# Antibody variants at the surface of archaeal ribosomal protein uL23

A leucine at the very end of the target chain reaches between the heavy and light variable domains of the starting antibody Fv. The target is archaeal uL23, a protein of the large ribosomal subunit. All structures and binding changes described here are computed, and none has been checked by experiment.

Target sequence: MNSNDIIYYPLMTESASLMVEMDNKLIFIVNLKAHKNDIKRAVEELYDVKVQKVTLLITPQGEKKAFVKLQPDFKASDVAIKLGLL

Starting design: VH: QVQLVQSGAEVKKPGSSVKVSCKASGYTDDKYYISWVRQAPGQGLEYLGIIVFVDGMANYNEKFKGRVTITADKSTSTAYMELSSLRSEDTAVYYCARQSIYLKDEGKRRQVWGQGTMVTVSS VL: DVVMTQSPLSLPVTLGQPASISCRSSQSLLLSDGGNVLYWFQQRPGQSPRRLIYEASNRVSGVPDRFSGSGSGTDFTLKISRVEAEDVGVYYCMQNRKLPLTFGQGTKLEIK

Predicted complex (target, then binder):
């Protein structure tokens, strides 16, 4: 399973934006079959960052949501800014 | 290759609304953003907003937030921009543009632009 | 809003000669990773805009290497080493450091 098959899209909601600013975390919707180590590898590859920790939950809609905390040398806010590009 | 084809030119009266479509053709997936930009005649570019195509989440330039609505229809690979309460200063060419949701994906560095849709607001 | 100021606004150039366009932002565009969220676009007559340079200095795939971007913080430059006839058009800088995204006024490049 390659990285594009693991990471479906980043969440850009207001609550996701708060986690970017407050917790140095990015939130992704990911493949249901993906494990924490798969998600860490995929995020590091697709977004050119280093991941400290991955936390997962399954939403009521049946989607897997990944909370990805970046290593301190990487700012989730920088990634979020680049994601909002034209 | 992906192309963005926009709806045709429109002439509108002040106070009315316009809805411009932007259809992706060719190879498509839903892992991209669609951005909307306009250009008044002889003027520069102005950003309106962006939509994450896969989940339909839109973000708007606050200047237009009360008047602009951006939506996506995944079944037709089409994004829409609707501008309400039209004024003469809304006369412009409206463009859509597409880019990848990934930063390291080379598609993020590349964009595809629609051909533009002229909207003329006159009494 | 972040104000983007370009100079010159009109740039007549002789074919084969270099061209240089300046862009200044009212706020720093620098991110903590050292990158600058400054972009250059080209709009040829009668065409849609296209991105030339992303993050201040990186050429988009397919953009000729005669185009180069430089600068950091608030001052940025787009250079064309040898102007060709196809380079005629309007050039815009754009910032994505702070919402809303804002563009410079544009620089019209013409062959004299």
């Amino acid at each position: 399973m390659n990285s594009n098959d693991i990471i479906y899209y980043p969440l850009m909601t207001e609550s996701a934006s708060l986690m970017v600013e407050m917790d140095n975390k990015l939130i992704f919707i990911v493949n249901l079959k993906a494990h924490k180590n798969d998600i860490k590898r995929a995020v590091e590859e697709l977004y050119d960052v280093k991941v400290q920790k991955v936390t997962l939950l399954i939403t009521p809609q049946g989607e897997k949501k990944a909370f990805v905390k970046l290593q301190p040398d990487f700012k989730a806010s920088d990634v979020a800014i680049k994601l909002g590009l034209l | 290759q992906v192309q963005l084809v926009q709806s045709g030119a429109e002439v509108k009266k002040p106070g009315s609304s316009v809805k411009v479509s932007c259809k992706a053709s060719g190879y498509t997936d839903d892992k991209y953003y669609i951005s909307w930009v306009r250009q008044a005649p002889g003027q520069g570019l102005e950003y309106l907003g962006i939509i994450v195509f896969v989940d339909g989440m839109a973000n708007y330039n606050e200047k237009f937030k009360g008047r602009v609505t951006i939506t996506a229809d995944k079944s037709t690979s089409t994004a829409y921009m609707e501008l309400s309460s039209l004024r003469s200063e809304d006369t412009a060419v409206y463009y859509c543009a597409r880019q990848s949701i990934y930063l390291k994906d080379e598609g993020k560095r590349r964009q595809v632009w629609g051909q533009g849709t002229m909207v003329t607001v006159s009494s | 809003d972040v104000v983007m100021t370009q100079s010159p606004l009109s740039l007549p150039v002789t074919l084969g000669q270099p061209a240089s366009i300046s862009c200044r932002s009212s706020q720093s565009l620098l991110l903590s990773d050292g990158g600058n969220v400054l972009y250059w676009f080209q709009q040829r007559p009668g065409q849609s805009p296209r991105r030339l340079i992303y993050e201040a200095s990186n050429r988009v795939s397919g953009v000729p290497d005669r185009f180069s971007g430089s600068g950091s913080g608030t001052d940025f430059t787009l250079k064309i080493s040898r102007v060709e006839a196809e380079d005629v058009g309007v050039y815009y800088c754009m910032q994505n450091r702070k919402l809303p995204l804002t563009f410079g006024q544009g620089t019209k490049l013409e062959i004299k």

Numbering is sequential along each chain. Each variant is built on, and compared with, the running best, initially the starting design.

## CDR-L1 at the target's tail

Mutating light-chain Tyr39 to His, in CDR-L1, leaves predicted binding about the same. Either ring rests against target Leu85, which suggests that histidine can supply the same packing. Elsewhere, heavy-chain Gln99 gains a hydrogen bond to the backbone of target Leu86, while light-chain Glu55 loses contact with target Lys82. Tyr39 is retained.

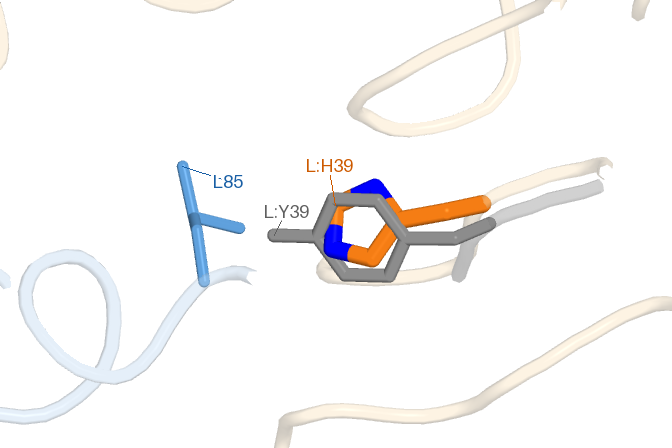
Light-chain Tyr39 to His beside target Leu85, with the old side chain in gray, the new one in orange and the target in blue. Here and below, any dashes link polar atoms that lie close in one sampled model; the text counts only contacts that most of the models share.

## The center of CDR-H3

With heavy-chain Leu103 to Trp, the modelled interaction gets weaker. The leucine lies among target Tyr47, Val79, Lys82 and Leu83, and its backbone hydrogen-bonds to that of target Leu46. Tryptophan may be too bulky for this space, although the variant cannot be placed reliably enough to tell. Leu103 stays.

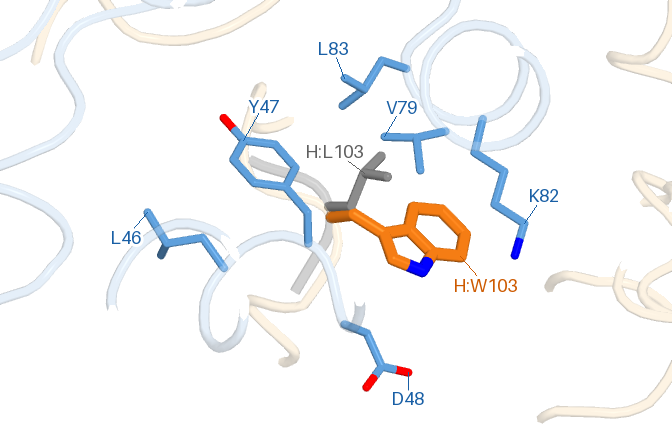
Heavy-chain Leu103 to Trp among target Leu46, Tyr47, Val79, Lys82 and Leu83.

Combining heavy-chain Gln99 to Leu with heavy-chain Tyr102 to Leu is predicted to diminish binding greatly. Gln99 hydrogen-bonds to the backbone of target Leu85. Tyr102 bonds to the backbone of target Ile7 and lies against target Asn4, Ile7, Leu46 and Tyr47. Leucine side chains cannot form these bonds, which may explain the loss, but the variant has no dependable structure and the two effects cannot be separated. Neither mutation is kept.

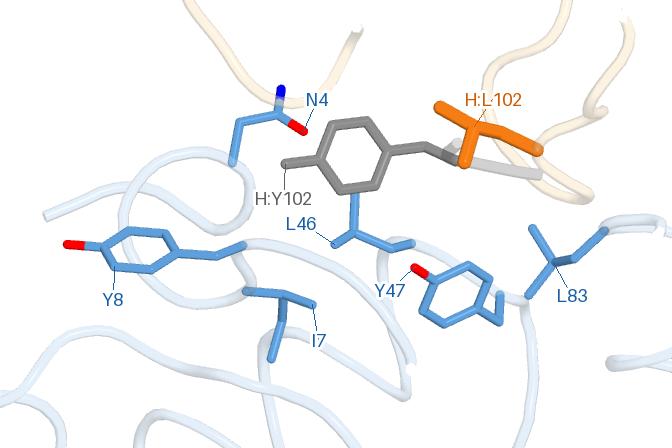
Heavy-chain Tyr102 to Leu with target Asn4, Ile7, Leu46 and Tyr47.

## CDR-H2 and the light-chain loops

Heavy-chain Val54 to Arg in CDR-H2, together with light-chain Gly35 to Asp in CDR-L1, is predicted to boost binding greatly. Valine touches only target Tyr9, whereas the longer arginine also reaches target Tyr8. Glycine has no steady target contact, but aspartate forms a salt bridge with target Lys82. Nearby, heavy-chain Val52 gains contact with target Tyr9 and Met12. Wider aromatic coverage and charge pairing could both contribute, and the pair is carried forward in the running best.

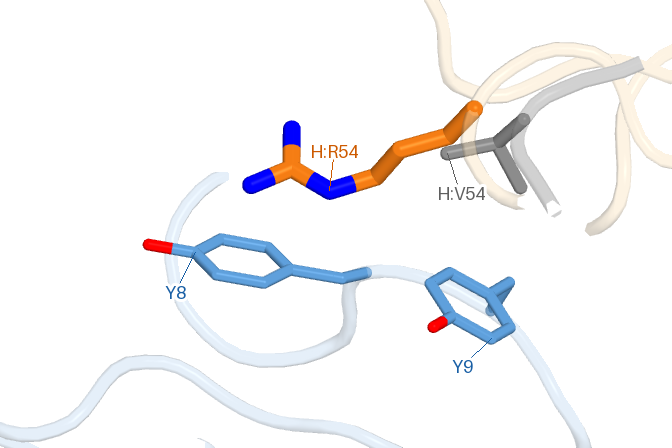
Heavy-chain Val54 to Arg beside target Tyr8 and Tyr9.

When heavy-chain Arg54 to Tyr accompanies light-chain Leu99 to Ile, in CDR-L3, the modelled interaction gets much weaker. The tyrosine keeps contact with target Tyr9 but loses target Tyr8. The isoleucine meets target Leu86, whereas the leucine only grazes target Leu85. Losing the Tyr8 contact is a plausible cause, though this variant does not isolate it. Both mutations are set aside.

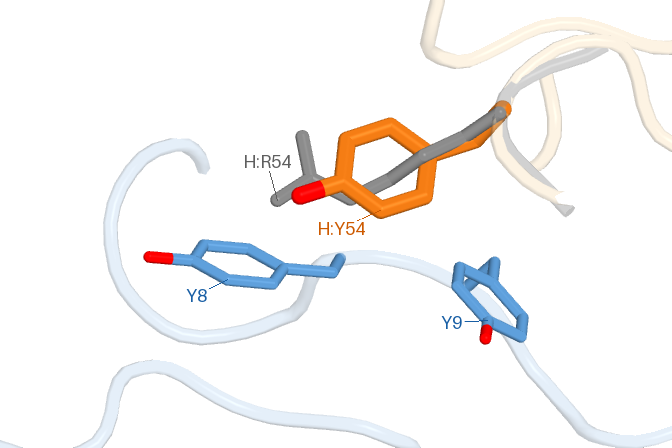
Heavy-chain Arg54 to Tyr beside target Tyr8 and Tyr9.

On its own, heavy-chain Arg54 to Glu is predicted to diminish binding sharply. Glutamate likewise touches target Tyr9 without reaching Tyr8, and heavy-chain Met57 loses contact with target Met12. Arginine's flat, positive end group probably suits these electron-rich rings better than a shorter, negative side chain does. Arg54 remains.

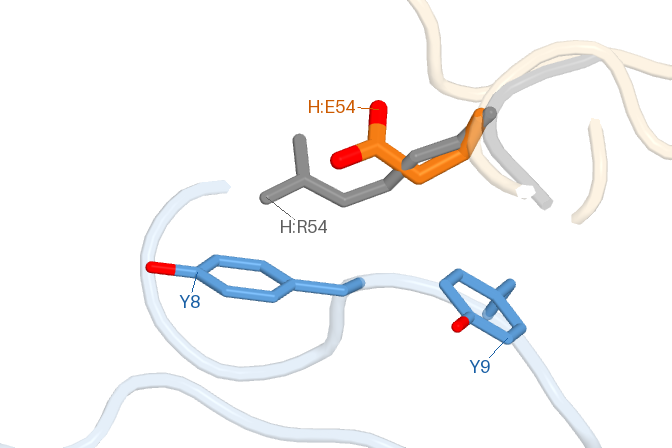
Heavy-chain Arg54 to Glu beside target Tyr8 and Tyr9.

## CDR-H3 and CDR-H1 against the target helices

Changing heavy-chain Tyr102 to Ile makes the modelled interaction much weaker. In the running best, the tyrosine hydrogen-bonds to the backbones of target Asn4 and Ile7 and spans from those residues to target Leu46 and Tyr47. Isoleucine retains only the Leu46 contact. Heavy-chain Lys31 takes over the backbone bonds, apparently without compensating, so the ring's packing probably matters as well as its hydroxyl. Tyr102 is kept.

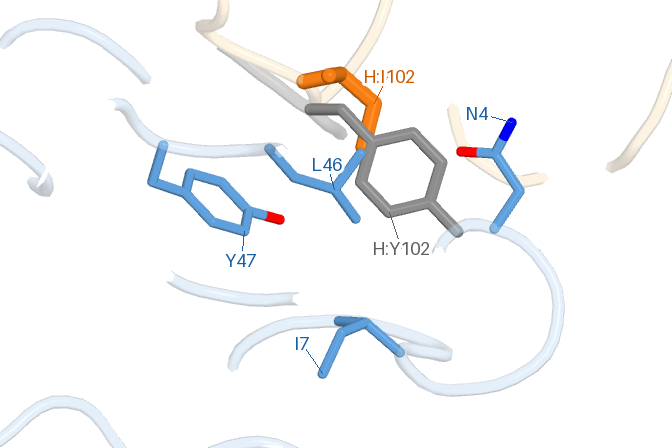
Heavy-chain Tyr102 to Ile with target Asn4, Ile7, Leu46 and Tyr47.

With heavy-chain Lys108 to Tyr, later in CDR-H3, the modelled interaction gets stronger. Lysine leans on target Leu83, while tyrosine lies against target Lys82 and hydrogen-bonds to its backbone. Heavy-chain Lys104 also gains a salt bridge with target Asp48. The added polar contacts may explain the gain, perhaps helped by removing a positive charge near target Lys82. This variant becomes the running best.

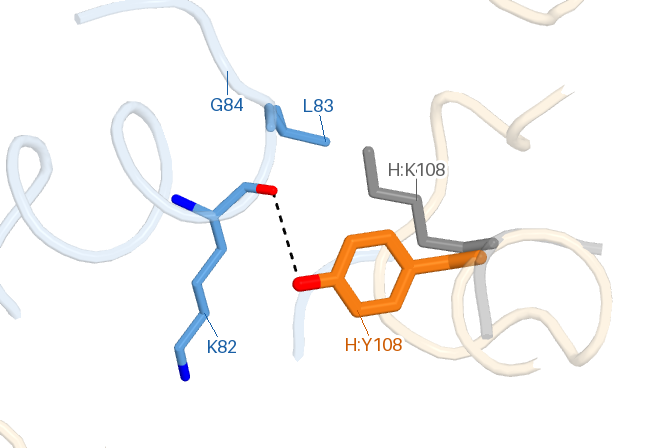
Heavy-chain Lys108 to Tyr beside target Lys82, Leu83 and Gly84.

Heavy-chain Tyr33 to Ala, in CDR-H1, is predicted to boost binding. In the running best, the tyrosine only brushes target Pro10, Leu83 and Leu85, and alanine makes no lasting contact. However, heavy-chain Val52 now meets target Leu85, and heavy-chain Gln99 hydrogen-bonds to the backbone of target Leu83. Removing a bulky, loosely engaged ring may let its neighbors settle against the target. Ala33 is carried forward.

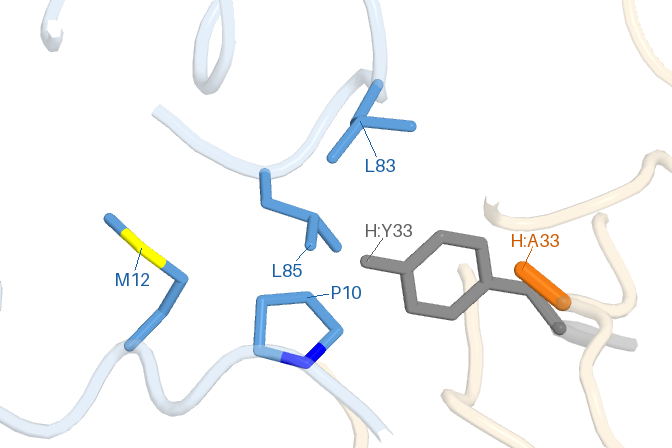
Heavy-chain Tyr33 to Ala near target Pro10, Met12, Leu83 and Leu85.

## The heavy-chain face and neighboring light-chain positions

Predicted binding is essentially unchanged by heavy-chain Asp55 to Ala, in CDR-H2. Both residues touch target Tyr9, suggesting that the carboxylate adds little. The running best keeps Asp55.

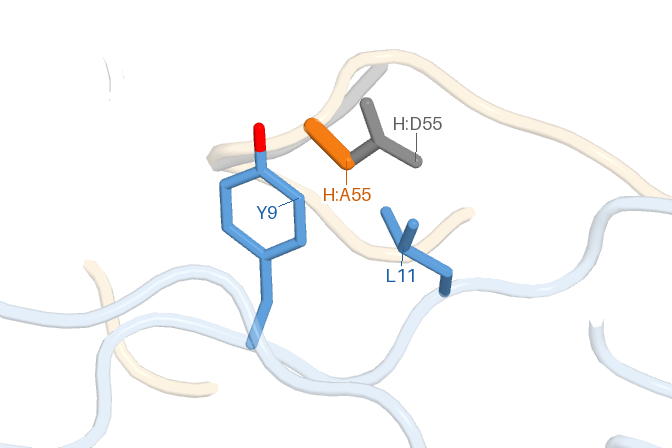
Heavy-chain Asp55 to Ala near target Tyr9 and Leu11.

Pairing heavy-chain Asn59 to His, in CDR-H2, with heavy-chain Lys104 to Leu, in CDR-H3, leaves the modelled interaction about as strong. Histidine contacts target Met12, whereas asparagine only skims target Leu85. Leucine preserves the backbone hydrogen bond to target Leu46 but gives up the contact with target Tyr47 and the salt bridge to target Asp48. The effects may cancel, or each may be small. Neither mutation is adopted.

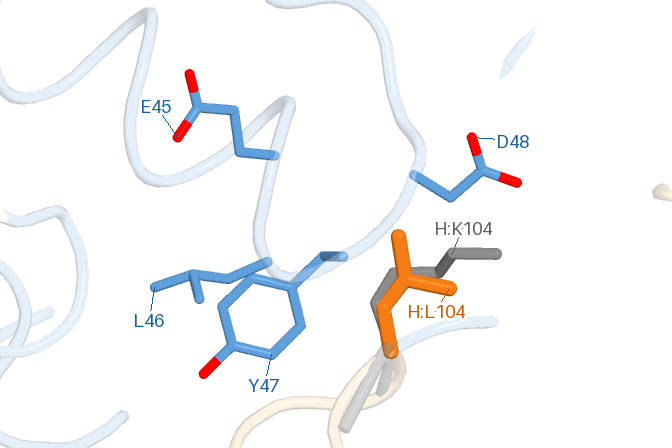
Heavy-chain Lys104 to Leu beside target Glu45, Leu46, Tyr47 and Asp48.

Heavy-chain Tyr102 to Ile, now in the presence of heavy-chain Ala33 and Tyr108, is predicted to diminish binding. Isoleucine touches target Leu46 and Tyr47 but loses the packing and hydrogen bonds at target Asn4 and Ile7. The salt bridge from heavy-chain Lys104 to target Asp48 also disappears. A short aliphatic side chain seems unable to bridge this site, and Tyr102 stays.

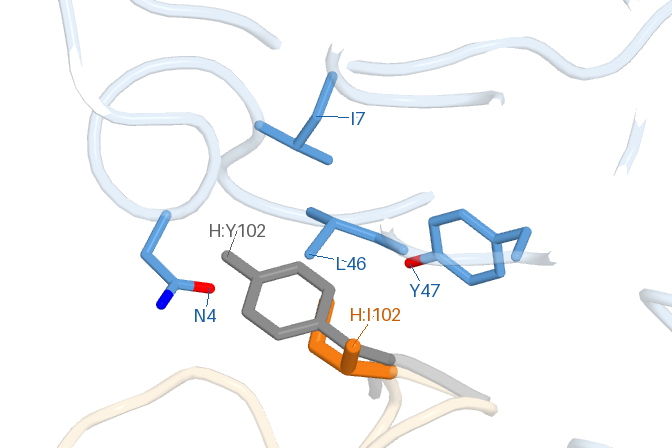
Heavy-chain Tyr102 to Ile among target Asn4, Ile7, Leu46 and Tyr47.

For heavy-chain Arg54 to Val combined with light-chain Arg97 to Tyr, in CDR-L3, the modelled interaction gets weaker. Valine loses target Tyr8, and heavy-chain Val52 no longer meets target Tyr9. Light-chain residue 97 scarcely reaches target Ile81 in either form. The contacts point toward the heavy-chain mutation, although a light-chain contribution cannot be excluded. The running best is unchanged.

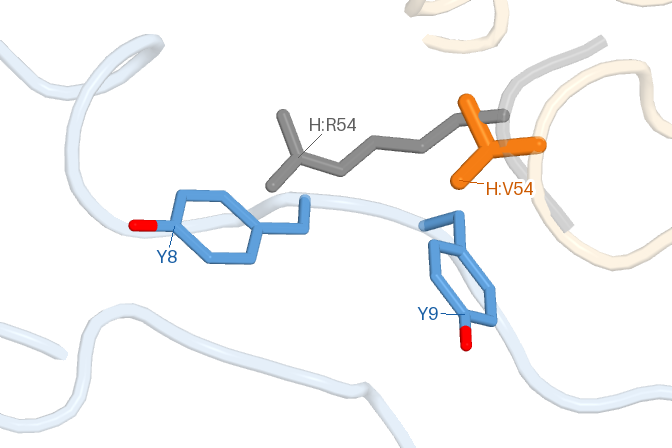
Heavy-chain Arg54 to Val beside target Tyr8 and Tyr9.

Heavy-chain Met57 to Gln, in CDR-H2, has no clear effect on predicted binding. Glutamine preserves the contact with target Met12 and adds a hydrogen bond to its backbone. The contacts do not explain why that bond brings no benefit. Met57 is retained.

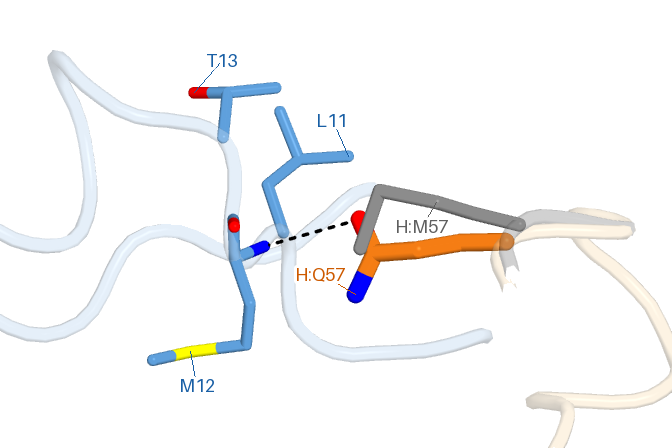
Heavy-chain Met57 to Gln near target Leu11, Met12 and Thr13.

Heavy-chain Tyr102 to Lys, together with light-chain Glu55 to Trp in CDR-L2, makes the modelled interaction far weaker. Lysine hydrogen-bonds to target Asn4 and touches target Leu46 but loses target Ile7 and Tyr47. Tryptophan still lies against target Lys82 but cannot replace glutamate's salt bridge, and heavy-chain Lys104 loses its pairing with target Asp48. Either mutation could account for the decline, and neither is kept.

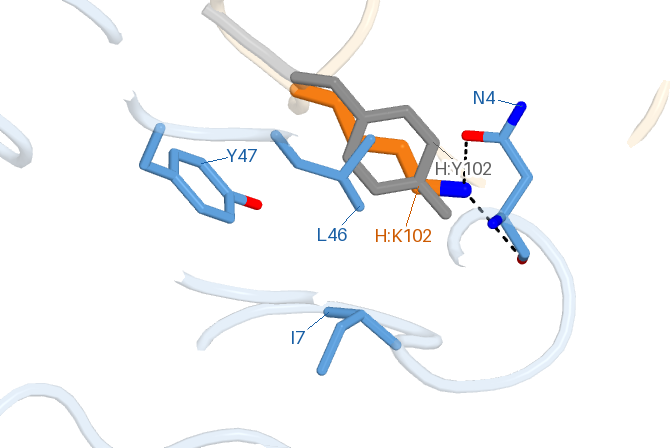
Heavy-chain Tyr102 to Lys with target Asn4, Ile7, Leu46 and Tyr47.

## The interface as a whole

The overall best design carries heavy-chain Tyr33 to Ala, Val54 to Arg and Lys108 to Tyr, plus light-chain Gly35 to Asp. Its modelled interaction is much stronger than that of the start, and its interface is predicted with confidence.

Final design: VH: QVQLVQSGAEVKKPGSSVKVSCKASGYTDDKYAISWVRQAPGQGLEYLGIIVFRDGMANYNEKFKGRVTITADKSTSTAYMELSSLRSEDTAVYYCARQSIYLKDEGYRRQVWGQGTMVTVSS VL: DVVMTQSPLSLPVTLGQPASISCRSSQSLLLSDGDNVLYWFQQRPGQSPRRLIYEASNRVSGVPDRFSGSGSGTDFTLKISRVEAEDVGVYYCMQNRKLPLTFGQGTKLEIK

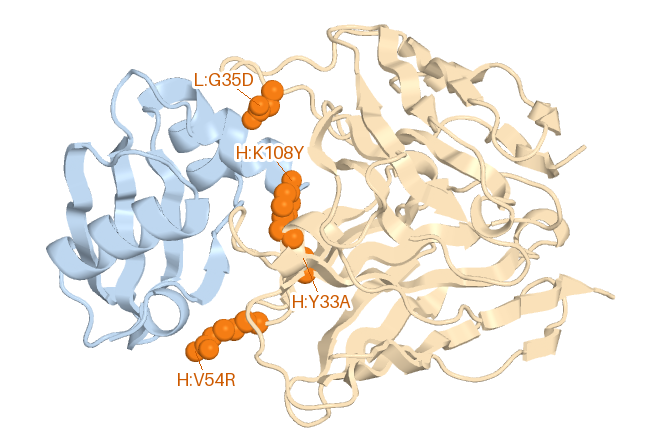
The final complex, with the target in pale blue, the binder in pale orange and side chains that differ from the start as orange spheres.

At the center of the site, the predictions favor heavy-chain Tyr102, which bonds to the backbone of target Asn4 and Ile7 while packing against target Leu46 and Tyr47. Beside it, they prefer leucine to the larger tryptophan at heavy-chain position 103. They also favor arginine at heavy-chain position 54, spanning target Tyr8 and Tyr9, and a small side chain at heavy-chain position 33.

Around target Lys82, the favored arrangement combines heavy-chain Tyr108 with salt bridges from light-chain Asp33, Asp35 and Glu55, although no variant isolates any of these acids. Light-chain position 39 and heavy-chain positions 55 and 57 tolerate the substitutions tried, as do heavy-chain positions 59 and 104 when changed together. The predictions argue against replacing heavy-chain Tyr102 with a nonaromatic residue, crowding heavy-chain position 103, or giving up the reach of heavy-chain Arg54 to target Tyr8.